# Fitting a minibinder to an L,D-transpeptidase domain

A surface that mixes oily side chains with charged ones poses an awkward chemical problem. A partner must cover the nonpolar parts while compensating the polar groups that it cuts off from water. The site in this example, on an L,D-transpeptidase catalytic domain-containing protein from Bacillota, presented such a mixture across its helices, strands and loops.

Target sequence: MHSFPNPGTGEDKIIINKSTNTLYFYRVGELYKTYPVATGKEPQYTPEGSFKIANKVEDYGDELKEQLGKCWMGLSVPYEKDNRADSDDRAPLGKKYGIHGTNEPDSIGRHVSGGCIRMNNEQAVELFTLVDVGTPVEIR

Starting minibinder, 83 residues: MSKEYPMVQLMAYDKEDGDWAVFDLKFYEKDKFWDDYSEEEKEEMLEEAREQAKELKEEGYTRVYANLLLGEDGSYTAQEIEV

Predicted complex (target, then binder):
């Protein structure tokens, strides 16, 4: 028996399971890659729901690259799902919640972030090459 | 392709939030490519990024980085702006 989520579609899709800190990437409806991740310190910090990749940024300069990892994949989290402290319109634009690398590899597999999904840097770069803006992202 | 729209992005670590905040600065005409801006216009956009980064530092963000993003349709490559 496979212990991975049913994608429900024949499309490319990301599913993130917060309880197991696991990211599943489906290519054309078939499980293609599985990655360990870090998620929010508390359950409400990383919103649950159906979102999309809103933007992608790569090749950050050396200082930011060391802090954030190598890339950013922003999530279109609507206002009503945004549980972080400030009130603004950044979350729907993919400017507040994201999937990215980290300079803290020991945090992967743990609930430690303020809301973002952290990955090993090489795996974040791999996922970056696999997804497009608009790729569905479901967080459970 | 060489069709690239500019955006200025500031990344600032929010110590209270325990996570990164992303801010965009939009000084471009809608649908105008970076290469179609004059050198004076380009420099004005970069100077605005530096000014906004300074303002974020004054507001208490401890790690502030600025990047010129070039791309289209939400997909960008970053070029560091020294701030």
């Amino acid at each position: 028996m496979h212990s991975f989520p049913n994608p429900g579609t024949g499309e490319d899709k990301i599913i993130i399971n917060k309880s197991t800190n696991t990211l599943y990437f489906y290519r054309v409806g078939e499980l293609y890659k599985t990655y360990p991740v870090a998620t929010g310190k508390e359950p409400q910090y990383t919103p649950e729901g159906s979102f999309k990749i809103a933007n992608k940024v790569e090749d950050y300069g050396d200082e930011l690259k060391e802090q954030l990892g190598k890339c950013w994949m922003g999530l279109s989290v609507p206002y009503e799902k945004d549980n972080r402290a400030d009130s603004d319109d950044r979350a729907p634009l993919g400017k507040k919640y994201g999937i990215h690398g980290t300079n803290e590899p020991d945090s992967i597999g743990r609930h430690v972030s303020g809301g973002c999904i952290r990955m090993n840097n090489e795996q974040a770069v791999e996922l970056f090459t696999l997804v497009d803006v608009g790729t569905p992202v479901e967080i459970r | 392709m060489s069709k690239e729209y500019p955006m200025v992005q500031l990344m600032a670590y929010d110590k209270e939030d325990g996570d990164w905040a992303v801010f965009d600065l939009k000084f471009y005409e809608k649908d105008k490519f970076w290469d179609d801006y004059s050198e004076e216009e380009k420099e004005e956009m970069l100077e605005e990024a530096r000014e906004q980064a300074k303002e974020l530092k004054e507001e208490g963000y401890t790690r502030v980085y600025a990047n010129l993003l070039l791309g289209e349709d939400g997909s960008y490559t970053a070029q560091e702006i020294e701030v």

All structures and outcomes described here are predictions from a structural model, plausible but unverified by measurement.

In the starting complex, the binder's M11, W20 and V22 covered a nonpolar patch formed by the target's L64, L68 and W72. The binder's fourth strand paired with the target backbone at K56 and E58. Each step made one or more swaps in the reference, meaning the best design up to that point. Swaps always refer to binder residues.

## Step 1: D17→M

The predicted outcome of D17→M was a complex of about the same stability, so the reference stood. In a binder loop, D17 had formed a salt bridge with the target's R84 while lying near the like charge of D86. Methionine lay against the target's R84, A85, D86 and G114. Losing an attraction, removing a repulsion and adding nonpolar contact may have roughly balanced.

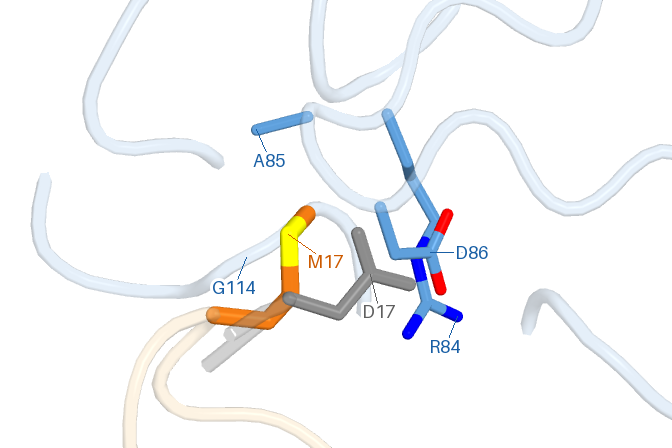
D17→M beside the target's R84, A85, D86 and G114, with the old side chain gray, the new one orange and target residues blue. Each close-up shows one of several predicted models, with close polar atoms joined by dashes; a bond that most other predictions lack is treated as absent in the text.

## Step 2: N67→F

With N67→F, the complex was predicted to form more readily, and the variant became the reference. Asparagine, on the binder's third strand, had rested against the target's Y60. Phenylalanine kept that contact and reached the target's L64, which the binder's M11 no longer touched. An aromatic ring probably suited these neighbors better than an amide, which is costly to bury without hydrogen-bond partners.

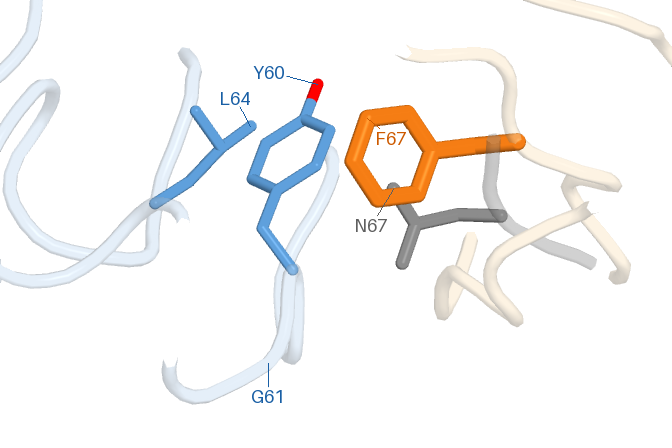
N67→F with the target's Y60, G61 and L64.

## Step 3: D24→E

The D24→E variant was expected to bind more strongly and was carried forward. By this stage D24, on the second strand, only grazed the target's N55, P92 and K96. Glutamate hydrogen-bonded to N55 and lay along K96, suggesting that its extra methylene brought the carboxylate within useful reach. The gain came even though the binder's R63 lost its hydrogen bond to the target's Q67.

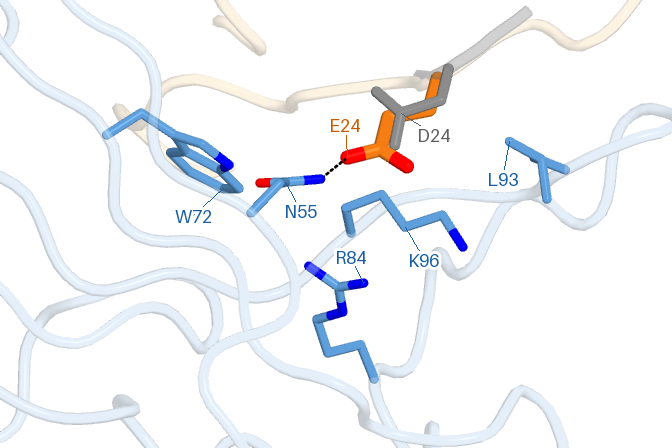
D24→E with the target's N55, W72, R84, L93 and K96.

## Step 4: Q52→F, Y65→R and T77→K

With Q52→F, Y65→R and T77→K together, predicted binding improved, and all three entered the reference. In the binder's helix, Q52 had scarcely reached the target's R90, whereas phenylalanine settled against P92. On the third strand, arginine traded tyrosine's contacts with the target's E63 and L64 for a hydrogen bond to Q67. On the fourth, lysine kept threonine's contact with the target's D59 and added salt bridges to E58 and D59.

The binder's D14 and D17 also gained salt bridges to the target's K95. These changes were chemically sensible, but the step could not apportion credit among the swaps.

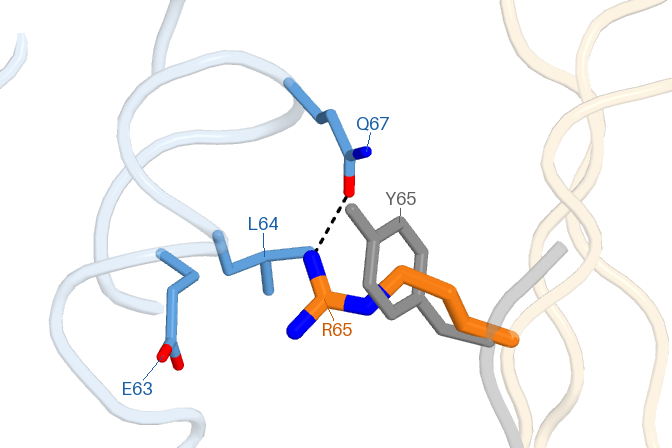
Y65→R with the target's E63, L64 and Q67.

## Step 5: V22→D

Against the reference, V22→D was predicted to give a far poorer binder and was discarded. Valine, on the second strand, had touched the target's W72 and shared a backbone hydrogen bond with K96. Aspartate still met both residues, but the backbone bond disappeared and the binder shifted, breaking the link between its E24 and the target's N55. Pressing a charge against the tryptophan probably cost too much in lost hydration.

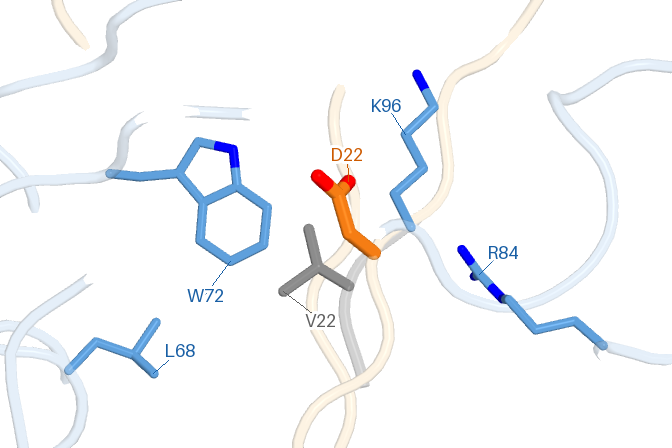
V22→D with the target's L68, W72, R84 and K96.

## Step 6: M11→W, L56→V and Y76→D

The computed outcome of M11→W, L56→V and Y76→D was a greatly destabilized complex, and none was kept. On the first strand, tryptophan extended methionine's contacts with the target's Y60 and L68 to L64 and W72, and hydrogen-bonded to Y60. In the helix, valine touched the target's L93, where leucine had only brushed P92.

On the fourth strand, aspartate met the target's F128 but gave up tyrosine's packing on N55 and V57. Backbone bonding to the target's K56 was lost from both position 76 and the binder's G74. The frayed strand pairing was a plausible cause, although no swap was isolated.

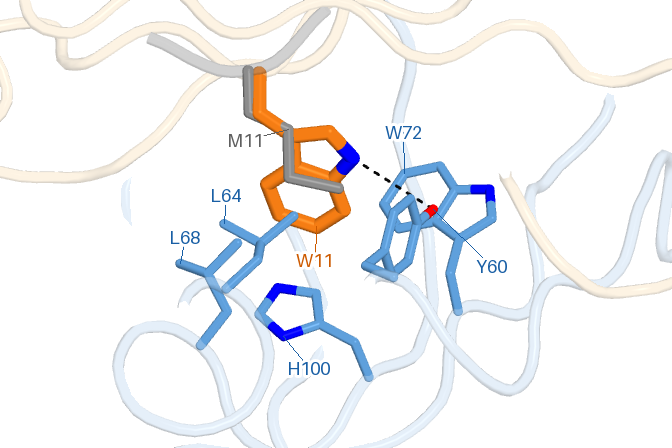
M11→W with the target's Y60, L64, L68, W72 and H100.

## Step 7: R65→K

After R65→K, the complex was expected to form less readily, so arginine stayed. Lysine exchanged the hydrogen bond to the target's Q67 for a salt bridge with E63. Positive charge alone was therefore insufficient. Arginine's longer reach and broad hydrogen-bonding group may have mattered more than an ion pair competing with water.

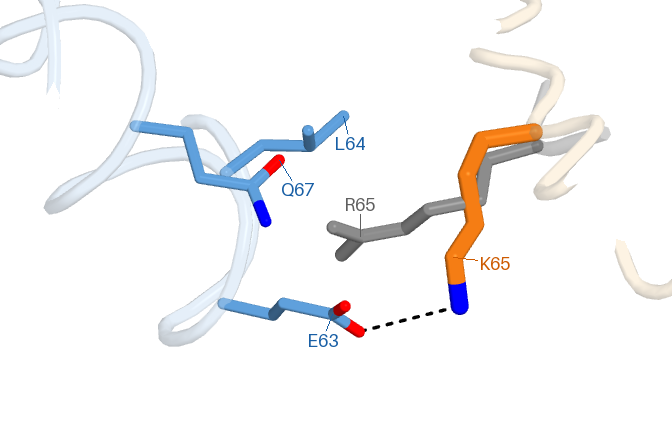
R65→K with the target's E63, L64 and Q67.

## Step 8: V22→F

The V22→F variant was predicted to bind about as strongly, leaving the reference in place. Phenylalanine preserved the contact with the target's W72 and the backbone bond to K96, and also reached L68, H100 and C116. Meanwhile, the binder's M11 lost contact with the target's Y60. The position apparently accepted nonpolar side chains of different sizes, without rewarding the extra bulk.

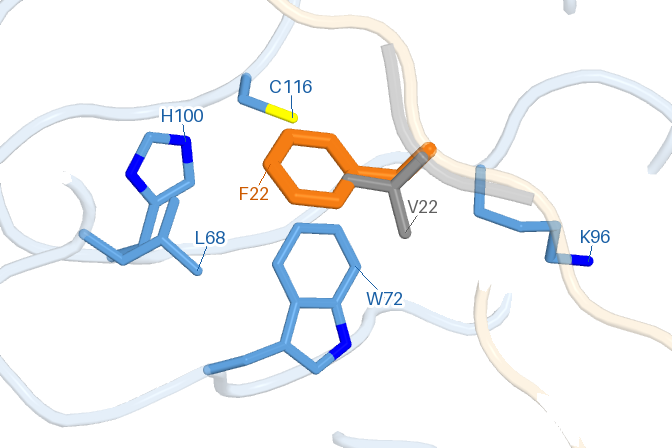
V22→F with the target's L68, W72, K96, H100 and C116.

## Step 9: E24→S

In the case of E24→S, modelled binding suffered greatly, and the swap was dropped. Serine lost glutamate's contacts with the target's N55 and K96 and only skimmed P92. The binder's neighboring F23 also came away from the target's K95. A short, neutral side chain seemingly could not span the gap.

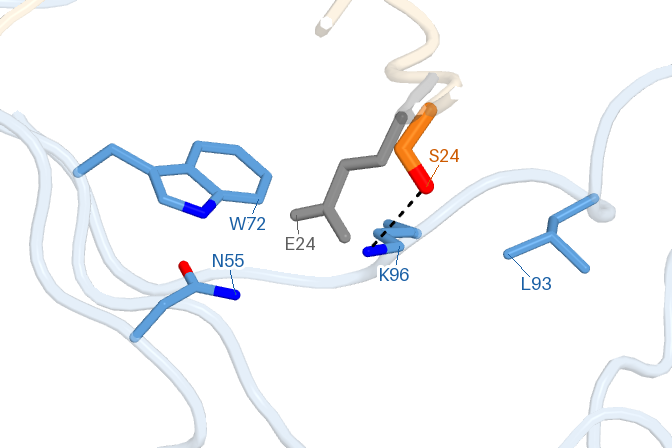
E24→S with the target's N55, W72, L93 and K96.

## Step 10: Q9→F, D17→E and Y61→D

Relative to the reference, Q9→F, D17→E and Y61→D left a much poorer predicted binder, which was set aside. On the first strand, phenylalanine lost glutamine's hydrogen bond and packing with the target's Y60 and hardly touched V57. Glutamate at 17 paired with the target's R84, replacing aspartate's links to K41 and K95. At loop position 61, tyrosine had leaned on the target's K95, but aspartate found no lasting partner.

The binder shifted, and its D14 and A21 also let go of K95. The losses clustered around the target's Y60 and K95 but could not be assigned to one swap.

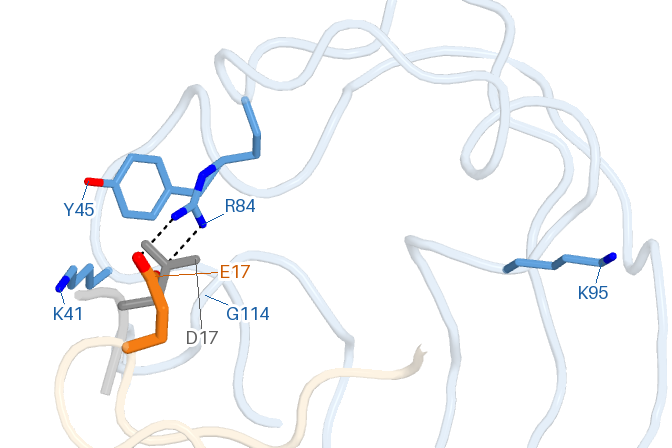
D17→E with the target's K41, Y45, R84, K95 and G114.

## Step 11: E24→N, F52→L and R63→E

The predicted outcome of E24→N, F52→L and R63→E was severe destabilization, and the reference was retained. Asparagine touched the target's K95 in place of N55 and K96, and leucine met R90 in place of P92. Binder loop position 63 only grazed the target's Q67 with either charge.

In the shifted complex, the binder's D14 and D17 lost their salt bridges to the target's K95 and lay near the acidic D86. That repulsion may have contributed, though the individual swaps remained inseparable.

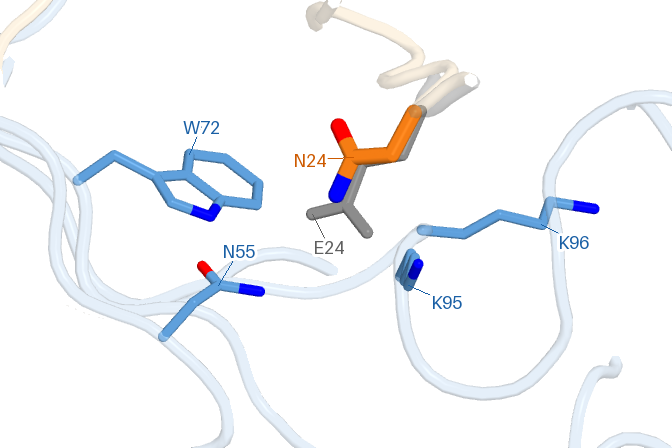
E24→N with the target's N55, W72, K95 and K96.

## Step 12: W20→K

With W20→K, the complex was computed to form far less readily, so tryptophan remained. Its ring, projecting from the second strand, had covered Q67 and L68 on a target helix. Lysine made no persistent contact. The binder moved, and its D14 and D17 again parted from the target's K95. A flexible, charged chain was probably a poor substitute for a broad, largely nonpolar face.

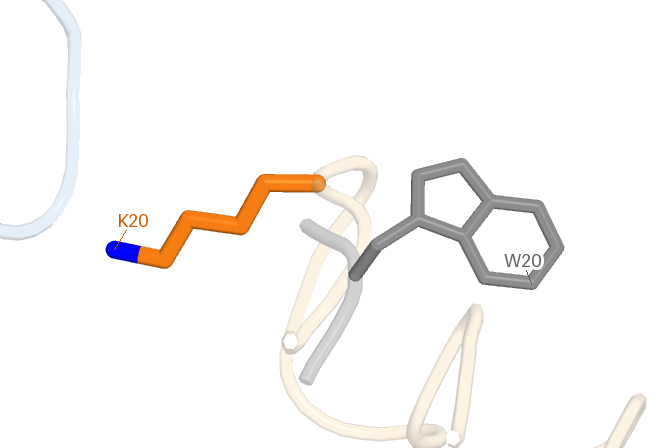
W20→K, with the old binder laid onto the new pose and no target residue near enough to draw.

## Step 13: E24→R

The E24→R variant was expected to bind much less strongly and was not adopted. Arginine abandoned the target's N55 and K96 and only brushed R90 and A91. The binder was displaced, and new contacts elsewhere, including one between its W20 and the target's L64, did not compensate. Length alone was not enough, plausibly because a positive charge was unwelcome near the target's K95 and K96.

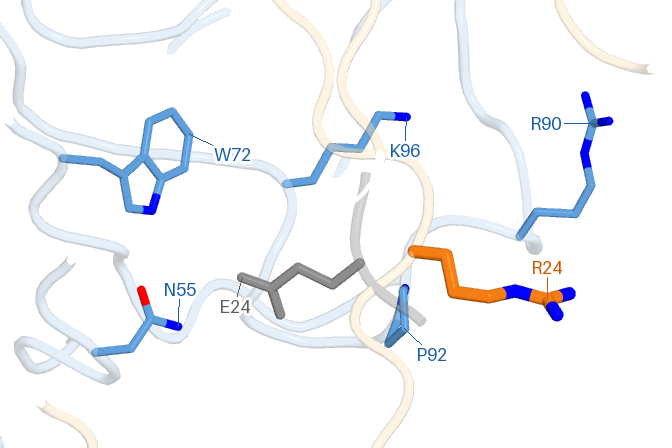
E24→R with the target's N55, W72, R90, P92 and K96.

## Step 14: W20→L

As for W20→L, predicted binding suffered, though less than with lysine, and the swap was rejected. Leucine held the target's L68 but not Q67, and the binder's D17 lost its links to the target's K41 and K95. Nonpolar character seemed to preserve part of tryptophan's role, while the rest required its breadth.

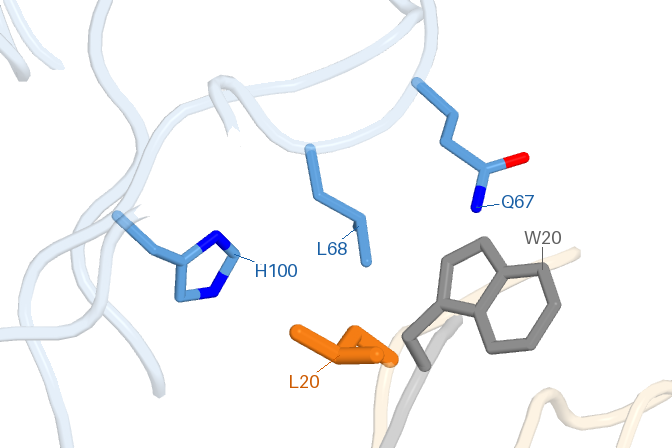
W20→L with the target's Q67, L68 and H100.

## Step 15: E24→D

Against the reference, E24→D was predicted to leave a poorer binder, so glutamate was kept. Aspartate now made the same hydrogen bond to the target's N55 and the same contact with K96, so the contacts did not explain the difference. The result nevertheless agreed with step 3. Since aspartate cost less than serine or arginine, the position appeared to favor negative charge, preferably on the longer chain.

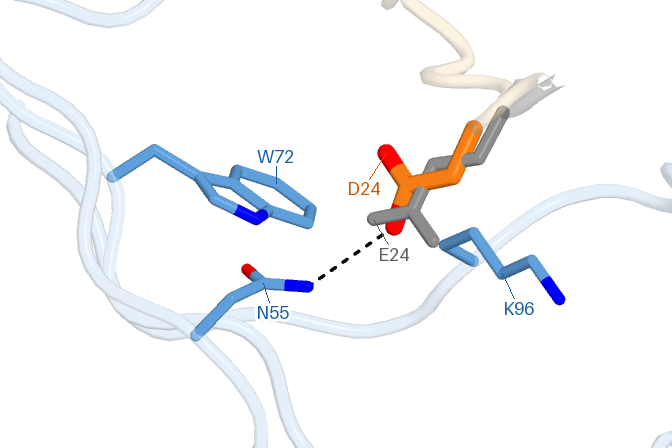
E24→D with the target's N55, W72 and K96.

## Step 16: L69→V

The modelled outcome of L69→V was a less stable complex, and leucine stayed. Either residue, on the third strand, touched the target's V57, but with valine the binder's K77 lost its salt bridge to the target's E58. The shorter side chain may have supported the neighboring strand less well, although the contacts left the cause unclear.

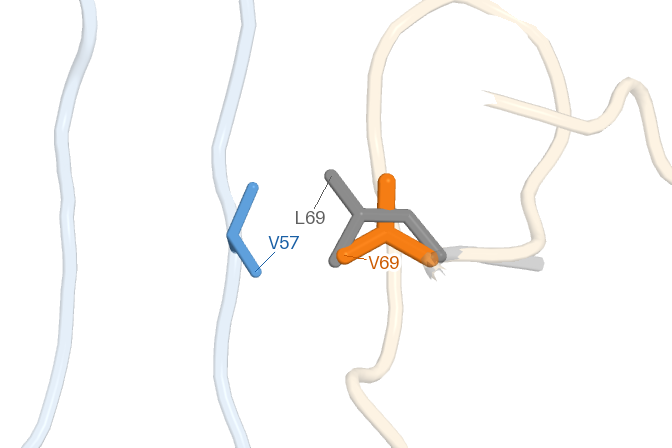
L69→V with the target's V57.

## Step 17: F23→M, F52→I and K77→Y

After F23→M, F52→I and K77→Y, the complex was predicted to form far less readily, and the reference stood. In the reference, F23 on the second strand had rested on the target's G94 and K95, F52 on P92, and K77 had paired with E58 and D59. The variant could not be placed reliably, so its contacts were unknown. Removing rings from one target loop and a complementary charge elsewhere may have been too much at once.

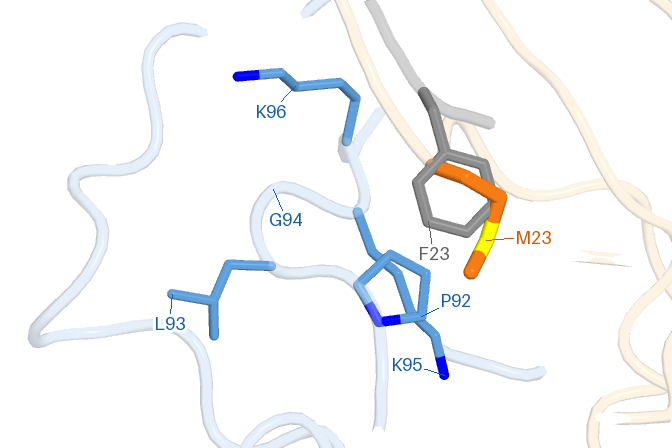
F23→M, with the variant laid onto the earlier design's pose, beside the target's P92, L93, G94, K95 and K96.

## Step 18: R65→E

The R65→E variant was expected to bind less strongly and was discarded. Glutamate touched the target's L64 but lost the hydrogen bond to Q67 and brought a like charge near E63. The binder's K77 also lost its salt bridge to the target's E58. Repulsion may have contributed, but the loss shared with lysine in step 7 was the bond to Q67.

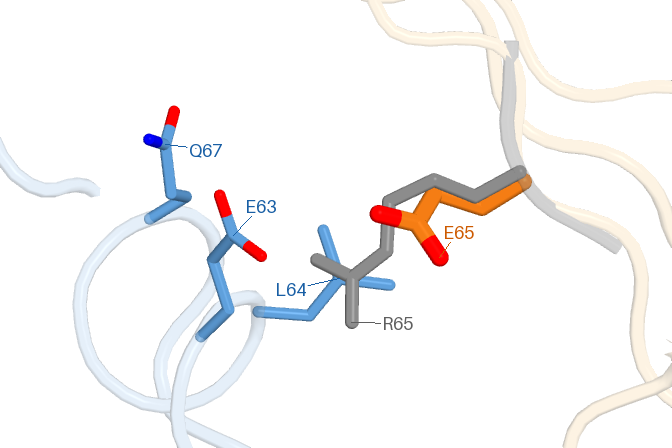
R65→E with the target's E63, L64 and Q67.

## The resulting design

The best design was the one from step 4, carrying D24→E, Q52→F, Y65→R, N67→F and T77→K. It was predicted to bind far better than the starting minibinder, with a confidently modelled interface.

Final sequence: MSKEYPMVQLMAYDKEDGDWAVFELKFYEKDKFWDDYSEEEKEEMLEEAREFAKELKEEGYTRVRAFLLLGEDGSYKAQEIEV

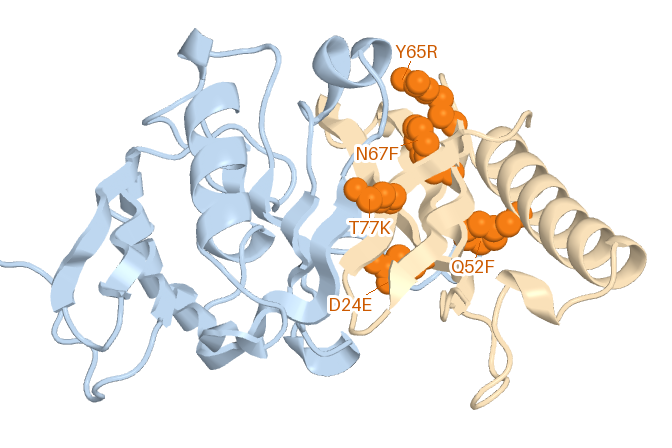
The final complex, with the target pale blue, the binder pale orange and the side chains that differ from the start as orange spheres.

## What this target wants from a binder

The predictions favored nonpolar cover for the target's Y60, L68, W72 and V57. This meant phenylalanine at binder position 67, tryptophan at 20, valine or phenylalanine at 22, and leucine at 69. Among polar contacts, they favored glutamate at 24, facing the target's N55 and K96, and arginine at 65, reaching Q67.

The favored design also paired its backbone at 74, 76 and 78 with the target's K56 and E58, and set K77 beside the target's E58 and D59. Its D14, D17, F23 and Y61 surrounded the target's K95, while its F52 rested on P92. These features had weaker support, since they were mostly altered in combination or indirectly.

The predictions disfavored aspartate at 22, lysine at 20, smaller nonpolar side chains at 20 or 69, a shorter, neutral or positive residue at 24, and lysine or glutamate at 65. Extra packing or a new salt bridge was no guarantee of better predicted binding, particularly when an existing contact was given up in exchange.